The target was a bacterial hotdog fold thioesterase.

Target sequence: MIWFHKSVQVNDIQPLGKNTIGELIGLEFTEIGPDFLKGRMPVDHRTHQPYGLLHGGASCVLAETLGSVASALVIDQSKFICVGLEINANHIRGVREGFVTGTATPIHIGASTHVWDIRIQDERDKLVCISRLTVAILPKK

Starting antibody Fv, numbered sequentially along its heavy (H:) and light (L:) chains: VH: QVQLVQSGAEVKKPGASVKVSCKAFGYTFTDYSIHWVRQAPGQGLEWVGWIRPISGSTNYAQKFQGRVTMTRDTSISTAYMELSRLRSDDTAVYYCARARTSTGALDIWGQGTMVTVSS VL: DIQMTQSPSSVSASVGDRVTIACRASESIKDFLNWYQQRPGKAPQLLIYAANRLESGVPSRFSGSGSGTDFTLTINSLQPEDFATYYCQQAVTGHPTFGGGTKLEIK

This is the structural model for those sequences.
């Protein structure tokens, strides 16, 4: 298990979405596993681009949110903070409706940087987006 | 022709262990978790646990903690479930099933392996 | 763990009937509910995922509804092959749980 608190459950982190861009687009956390974090967002008017496909930027919001929250769960938040440093994404497949689900898994958990792999899939698990997020780990002042 | 093929029936005495195999065909084994579900004669479905083949990470139902071990060999696309200290109430058909990441739906099931525990 | 309660435990019906099977979760599972059909002597098969999405190859006489804690599976115009046991399953956590099953028998 990679989390700082090994008893953390998905309902403990849902409040992190209150009053954020995630709440506006319907993003929700769905599962905390021993070495992964999942979340989803709807594919509807909140996340559509002008032609009715899932907006690639909305996928980036999902990926950024999952990786950043995963880093926060890994670190001792009494001593450290985490901030997003770089995100990249490749948009593989268009989606018009339903939900997409992102799964953040660690590539690297270092003392000063974390790197997350985020795979976003449709309701039949077809790949929609591959993303990498680099998170900087800084001492709390 | 996506399928999961399980090892054959087993008869065991109380206190023994059993290891059931589940071989995947027709898809990328490491892309999906494998769940184990059992069904005692005349009874409902009972979740035993899952394994993620890509990492080997596992999660077990509380009832089986300390008695079950799930492993895999990615080179032969095979998952295993080993249950130790068998009791008569472990007599059941044991299924492996592939789970979708997005919905948790068990979309492909193995044929089942009957494990009979009798003295 | 989230407990899943299915009702009724059994039902007798005739070909052509409409049947509704209920499933209740002990806490909200949103739409993370899946339905399975198990014919005698066979492995279960996925019917419905995400509460109301039909799996490929499943006849349109099957439908699912609900969200949160209360869900239903409806079979319109029963056919002989529909006499089986039906299970609901929550998938909202890393600890899936099944309902107790509903056996659908021919009258």
């Amino acid at each position: 298990m990679i989390w700082f608190h090994k008893s953390v459950q998905v309902n403990d982190i849902q409040p992190l979405g209150k009053n954020t861009i995630g709440e506006l687009i319907g993003l929700e956390f769905t599962e905390i596993g021993p070495d992964f974090l999942k979340g989803r967002m709807p594919v509807d008017h909140r996340t559509h681009q002008p032609y009715g496909l899932l907006h690639g930027g909305a996928s980036c919001v999902l990926a950024e949110t999952l990786g950043s929250v995963a880093s926060a769960l890994v670190i001792d938040q009494s001593k450290f903070i985490c901030v997003g440093l770089e995100i990249n994404a490749n948009h593989i497949r268009g989606v018009r409706e339903g939900f997409v689900t992102g799964t953040a898994t660690p590539i690297h958990i270092g003392a000063s940087t974390h790197v997350w792999d985020i795979r976003i899939q449709d309701e039949r698990d077809k790949l929609v987006c591959i993303s990498r997020l680099t998170v900087a780990i800084l001492p709390k002042k | 022709q996506v399928q999961l093929v399980q090892s054959g029936a087993e008869v065991k005495k109380p206190g023994a262990s059993v290891k059931v195999s589940c071989k995947a065909f027709g898809y990328t084994f490491t892309d999906y978790s494998i769940h184990w579900v059992r069904q005692a004669p005349g009874q409902g479905l009972e979740w035993v646990g899952w394994i993620r083949p890509i990492s080997g990470s596992t999660n077990y139902a509380q009832k089986f903690q300390g008695r079950v071990t799930m492993t895999r060999d990615t080179s032969i696309s095979t998952a295993y479930m080993e249950l130790s200290r068998l009791r008569s109430d472990d007599t059941a058909v044991y299924y492996c099933a592939r789970a979708r990441t997005s919905t948790g739906a068990l979309d492909i099931w193995g044929q089942g392996t009957m494990v009979t525990v009798s003295s | 763990d989230i407990q899943m309660t299915q009702s009724p435990s059994s039902v007798s019906a005739s070909v052509g009937d409409r049947v509704t099977i209920a499933c209740r979760a002990s806490e909200s599972i949103k739409d993370f509910l899946n339905w399975y059909q198990q014919r005698p002597g066979k492995a279960p098969q996925l019917l419905i995922y995400a509460a109301n999405r039909l799996e490929s190859g499943v006849p349109s006489r099957f439908s699912g509804s609900g969200s949160g804690t209360d869900f239903t599976l409806t079979i319109n115009s029963l056919q002989p092959e529909d006499f089986a046991t039906y299970y609901c399953q929550q998938a909202v956590t890393g600890h899936p749980t099944f309902g107790g099953g509903t056996k659908l028998e021919i009258k």

All structures and binding effects described here were computed from a model's assessment of the interface, rather than measured.

## Candidate 1: H:S102G

H:S102G made the modelled interaction much weaker. In CDR-H3, the serine had hydrogen-bonded to the backbone of target D122 and E123, and to target D125 through both its side chain and its backbone. With glycine, the antibody could not be placed reliably. Losing the hydroxyl probably broke up this network, and extra loop flexibility may have added to the cost. The starting design remained the baseline.

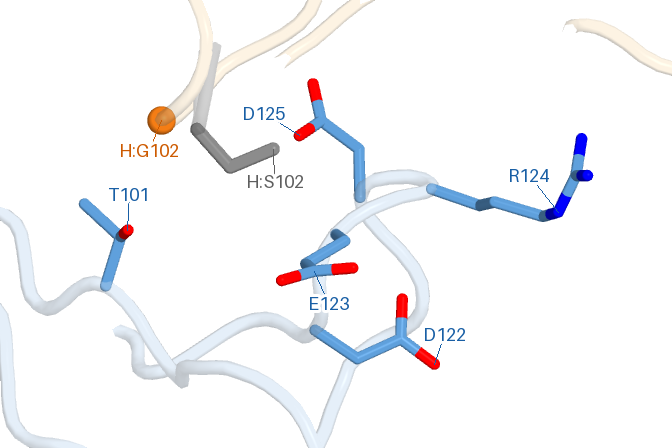
H:S102G is overlaid on the earlier pose near target D122, E123 and D125, with the old side chain gray, the new residue orange and target residues blue. Only one of the repeated predictions is pictured each time, with dashes for its possible hydrogen bonds; the description keeps to bonds found in a majority of the models.

## Candidate 2: H:R100K

With H:R100K, also in CDR-H3, the antibody was a far poorer predicted binder. The arginine had rested against target D125, close to the like charge of target R124, whereas lysine gave no dependable binding geometry. Since both are positive, arginine's flat guanidinium group may have mattered for packing or loop shape.

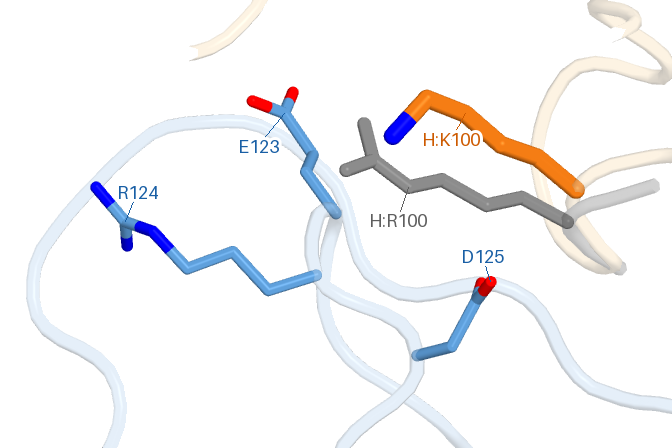
H:R100K is shown with target E123, R124 and D125.

## Candidate 3: H:S33R

The CDR-H1 replacement H:S33R strengthened the modelled interaction greatly. Serine had made no consistent target contact, but arginine reached target E31 and formed a salt bridge. That pairing apparently outweighed any repulsion from nearby target K38. This candidate became the baseline.

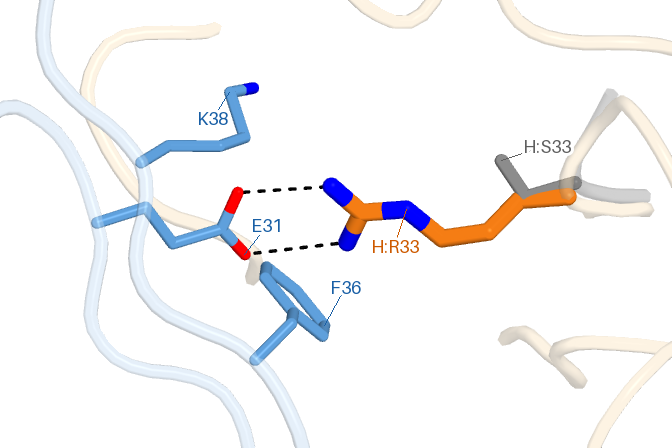
H:S33R is shown with target E31, F36 and K38.

## Candidate 4: H:R33Q

H:R33Q was expected to give a much weaker binder than the new baseline. Glutamine lost the salt bridge to target E31 and only grazed target F36. Removing the positive charge beside target K38 did not compensate, which suggested that the bridge was worth more than the repulsion cost.

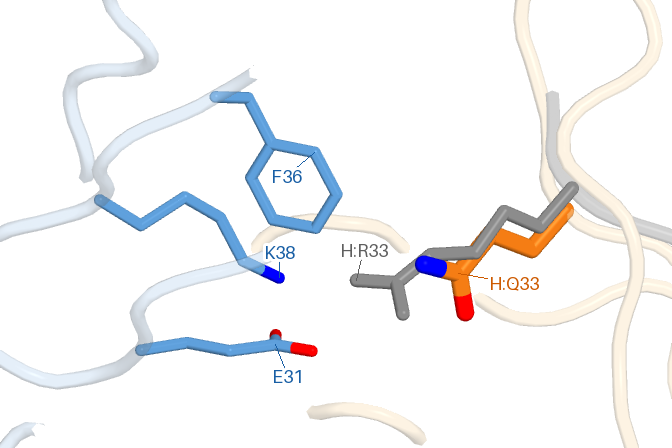
H:R33Q appears beside target E31, F36 and K38.

## Candidate 5: L:G94Q

In CDR-L3, L:G94Q produced a far poorer predicted binder. Glycine had only brushed target E31, while glutamine lay against it and hydrogen-bonded to the backbone of target I32. These added contacts did not explain the result. One possibility is that the loop needed a backbone conformation that glycine adopts more easily.

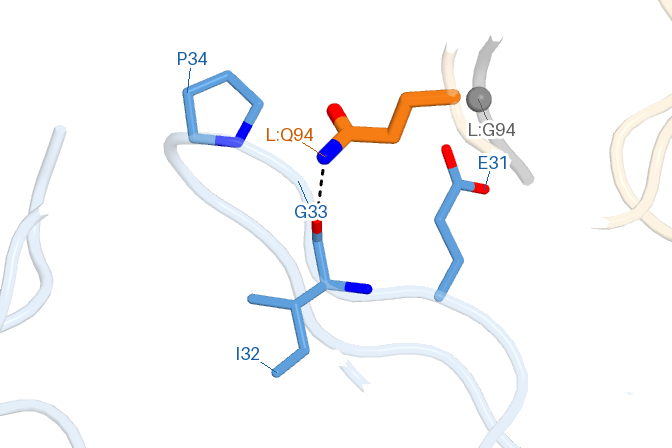
L:G94Q is shown with target E31, I32, G33 and P34.

## Candidate 6: H:S102D

The modelled interaction weakened sharply with H:S102D. In the baseline, serine sat against target E123 and hydrogen-bonded to the loop spanning target D122 to D125. Aspartate left the complex without a trustworthy arrangement. A carboxylate cannot donate hydrogen bonds as a hydroxyl does, and this acidic loop would probably repel it.

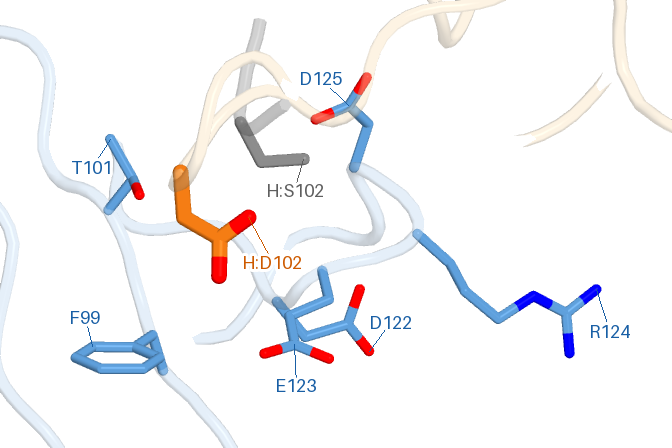
H:S102D is shown among target D122, E123, R124 and D125.

## Candidate 7: H:R52H

H:R52H, in CDR-H2, made the antibody a much poorer predicted binder. Arginine had formed a salt bridge with target D35 and leaned on target F36; histidine held no lasting contact. Elsewhere, L:K30 lost its packing against target E28. Histidine is shorter and mostly neutral, so it probably lacked both the reach and the charge for this site.

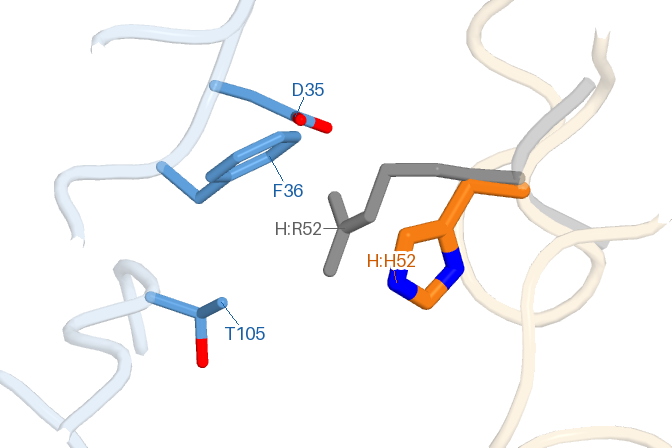
H:R52H is shown with target D35, F36 and T105.

## Candidate 8: L:E55L

The candidate carrying L:E55L in CDR-L2 was expected to be a far weaker binder. Glutamate had only marginal contact with target R124 in the baseline, although the two had formed a salt bridge in the starting design. Leucine made no steady contact, and the packing of H:T101 shifted from target K38 to target Q121. The small local loss hardly explained so large an effect, but altered electrostatics or a shift in CDR-H3 may have contributed.

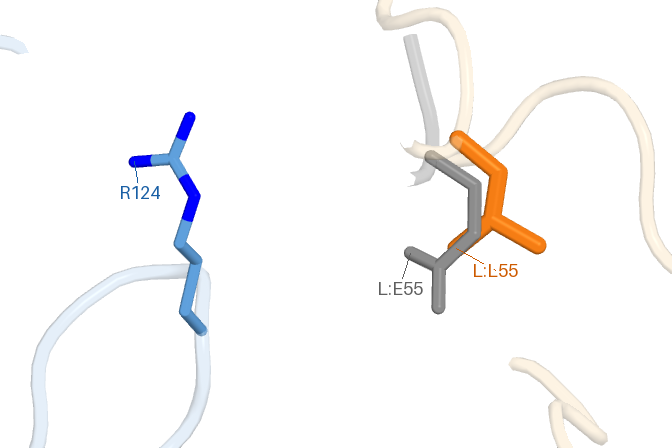
L:E55L appears with target R124.

## Candidate 9: H:S102T

H:S102T weakened the modelled interaction, though less than glycine or aspartate had. Threonine kept the hydrogen bonds to target D122, E123 and D125, and added packing against target T101 and Q121. Its hydroxyl likely explained the milder loss, while its extra methyl group may have crowded a site better sized for serine. The baseline kept H:S102.

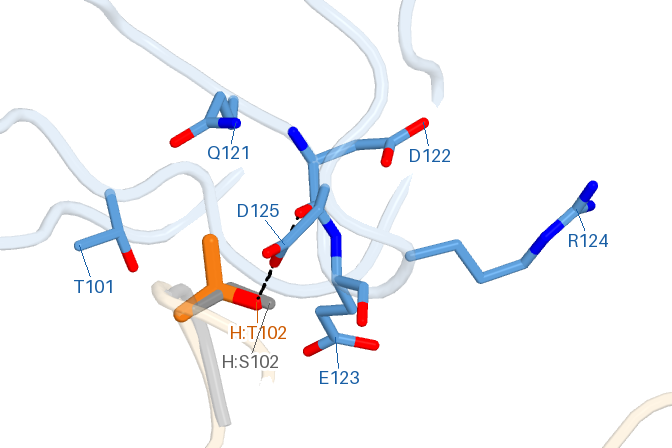
H:S102T is shown with target T101, Q121, D122, E123 and D125.

## Candidate 10: H:S57R

A much poorer predicted binder resulted from H:S57R in CDR-H2. Serine had nestled against target P34 and hydrogen-bonded to target D35, but with arginine no reliable complex emerged. Although a positive charge could in principle pair with that aspartate, the long side chain probably did not fit at such close range.

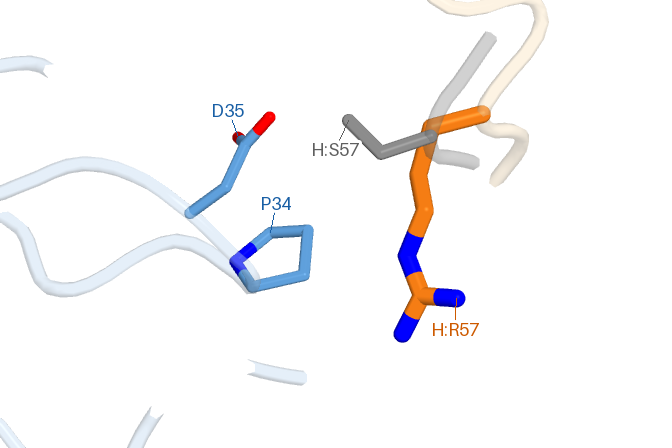
H:S57R appears beside target P34 and D35.

## Candidate 11: H:R52Q

With H:R52Q, the modelled interaction became far weaker. Glutamine kept neither the salt bridge to target D35 nor the contact with target F36. Its neighbours suffered too: H:W50 lost its packing against target P34, and H:S55 and H:S57 lost their hydrogen bonds to target D35. A new hydrogen bond from H:T101 to target D125 did not make up for this. Together with the histidine result, this suggested that a long, charged side chain helped anchor CDR-H2.

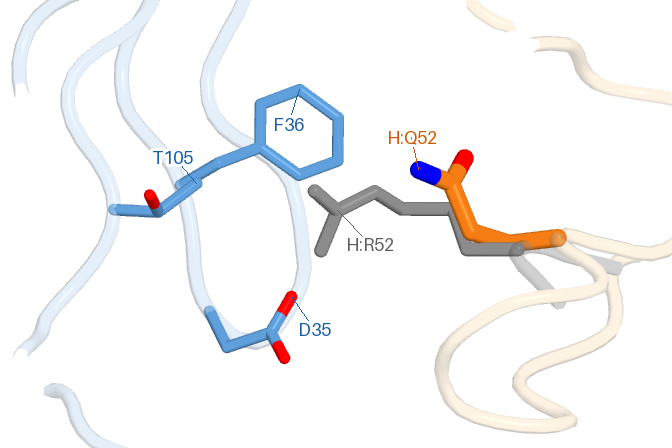
H:R52Q is shown with target D35, F36 and T105.

## Candidate 12: L:S56W

L:S56W left predicted binding essentially unchanged. Serine and tryptophan alike only skimmed target R124, so this CDR-L2 position seemed to lie at the rim, where extra bulk was tolerated but found little to engage. The replacement was not carried forward.

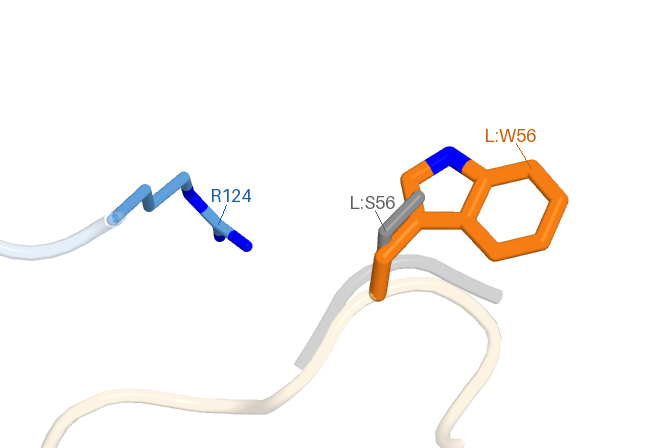
L:S56W is shown with target R124.

## Candidate 13: H:R33N

H:R33N was expected to yield a weaker binder. Asparagine gave up the salt bridge to target E31 and made no persistent contact in its place. The contacts did not reveal why it cost less than glutamine. Still, serine, glutamine and asparagine all trailed arginine, consistent with a need for both length and positive charge.

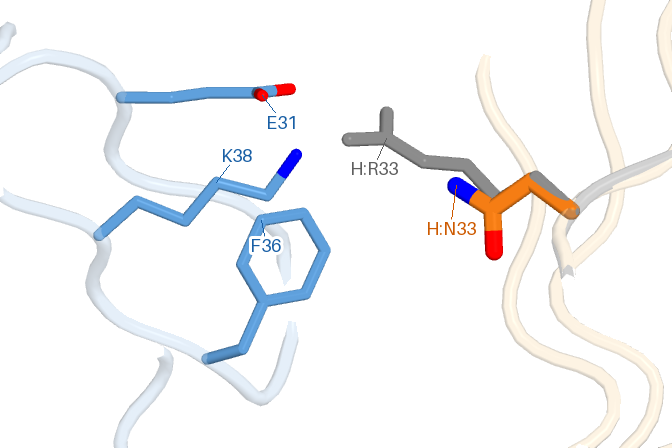
H:R33N appears with target E31, F36 and K38.

## Candidate 14: L:T93N

L:T93N, in CDR-L3, gave a better predicted binder. Threonine had lightly touched target E31, and asparagine made similarly faint contacts with target V10, T30 and E31. Its amide may have suited this edge of the site, but such light contacts did not establish a cause. The replacement was kept.

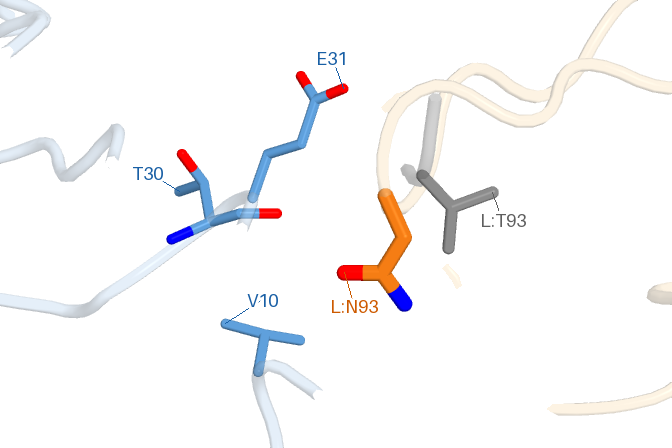
L:T93N is shown with target V10, T30 and E31.

## What the predictions favored

The best design overall carried H:S33R+L:T93N and was expected to be a much stronger binder than the starting antibody.

Final sequences: VH: QVQLVQSGAEVKKPGASVKVSCKAFGYTFTDYRIHWVRQAPGQGLEWVGWIRPISGSTNYAQKFQGRVTMTRDTSISTAYMELSRLRSDDTAVYYCARARTSTGALDIWGQGTMVTVSS VL: DIQMTQSPSSVSASVGDRVTIACRASESIKDFLNWYQQRPGKAPQLLIYAANRLESGVPSRFSGSGSGTDFTLTINSLQPEDFATYYCQQAVNGHPTFGGGTKLEIK

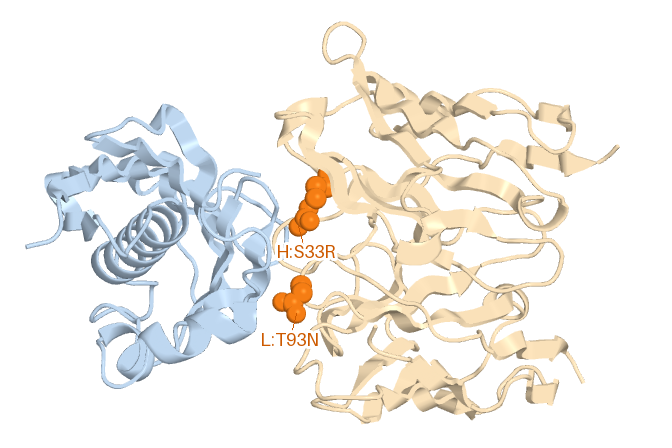
The whole final complex is shown with the target pale blue, the binder pale orange and the side chains of H:S33R+L:T93N as orange spheres.

The predictions favored long, positive side chains where they could reach the target's acidic residues, with H:R33 paired to target E31 and H:R52 to target D35. Arginine was also preferred over lysine at H:R100, beside target D125. At closer range they favored small hydroxyl side chains: H:S102 against the target loop from D122 to D125, and H:S57 beside target P34 and D35. In the light chain, the preferred residues were asparagine at L:N93, glycine at L:G94 and glutamate at L:E55, for less certain reasons.

Other parts of the final modelled interface were never varied. Among the aromatics, H:Y32 lay against target D125, H:W50 against target P34 and F36, and L:F32 against target T30 and R40. L:K30, L:D31 and L:R53 formed salt bridges with target E28, R40 and E123, respectively, while H:S55, H:T101 and L:Y49 supplied hydrogen bonds.

The predictions argued against shortening or neutralizing the key arginines, removing the hydroxyl of H:S102, or adding bulk or charge at H:S102 and H:S57. Extra contacts alone were not enough, as L:G94Q and H:S102T showed. The largest predicted gain came from giving an unengaged position a side chain that could reach an opposite charge on the target.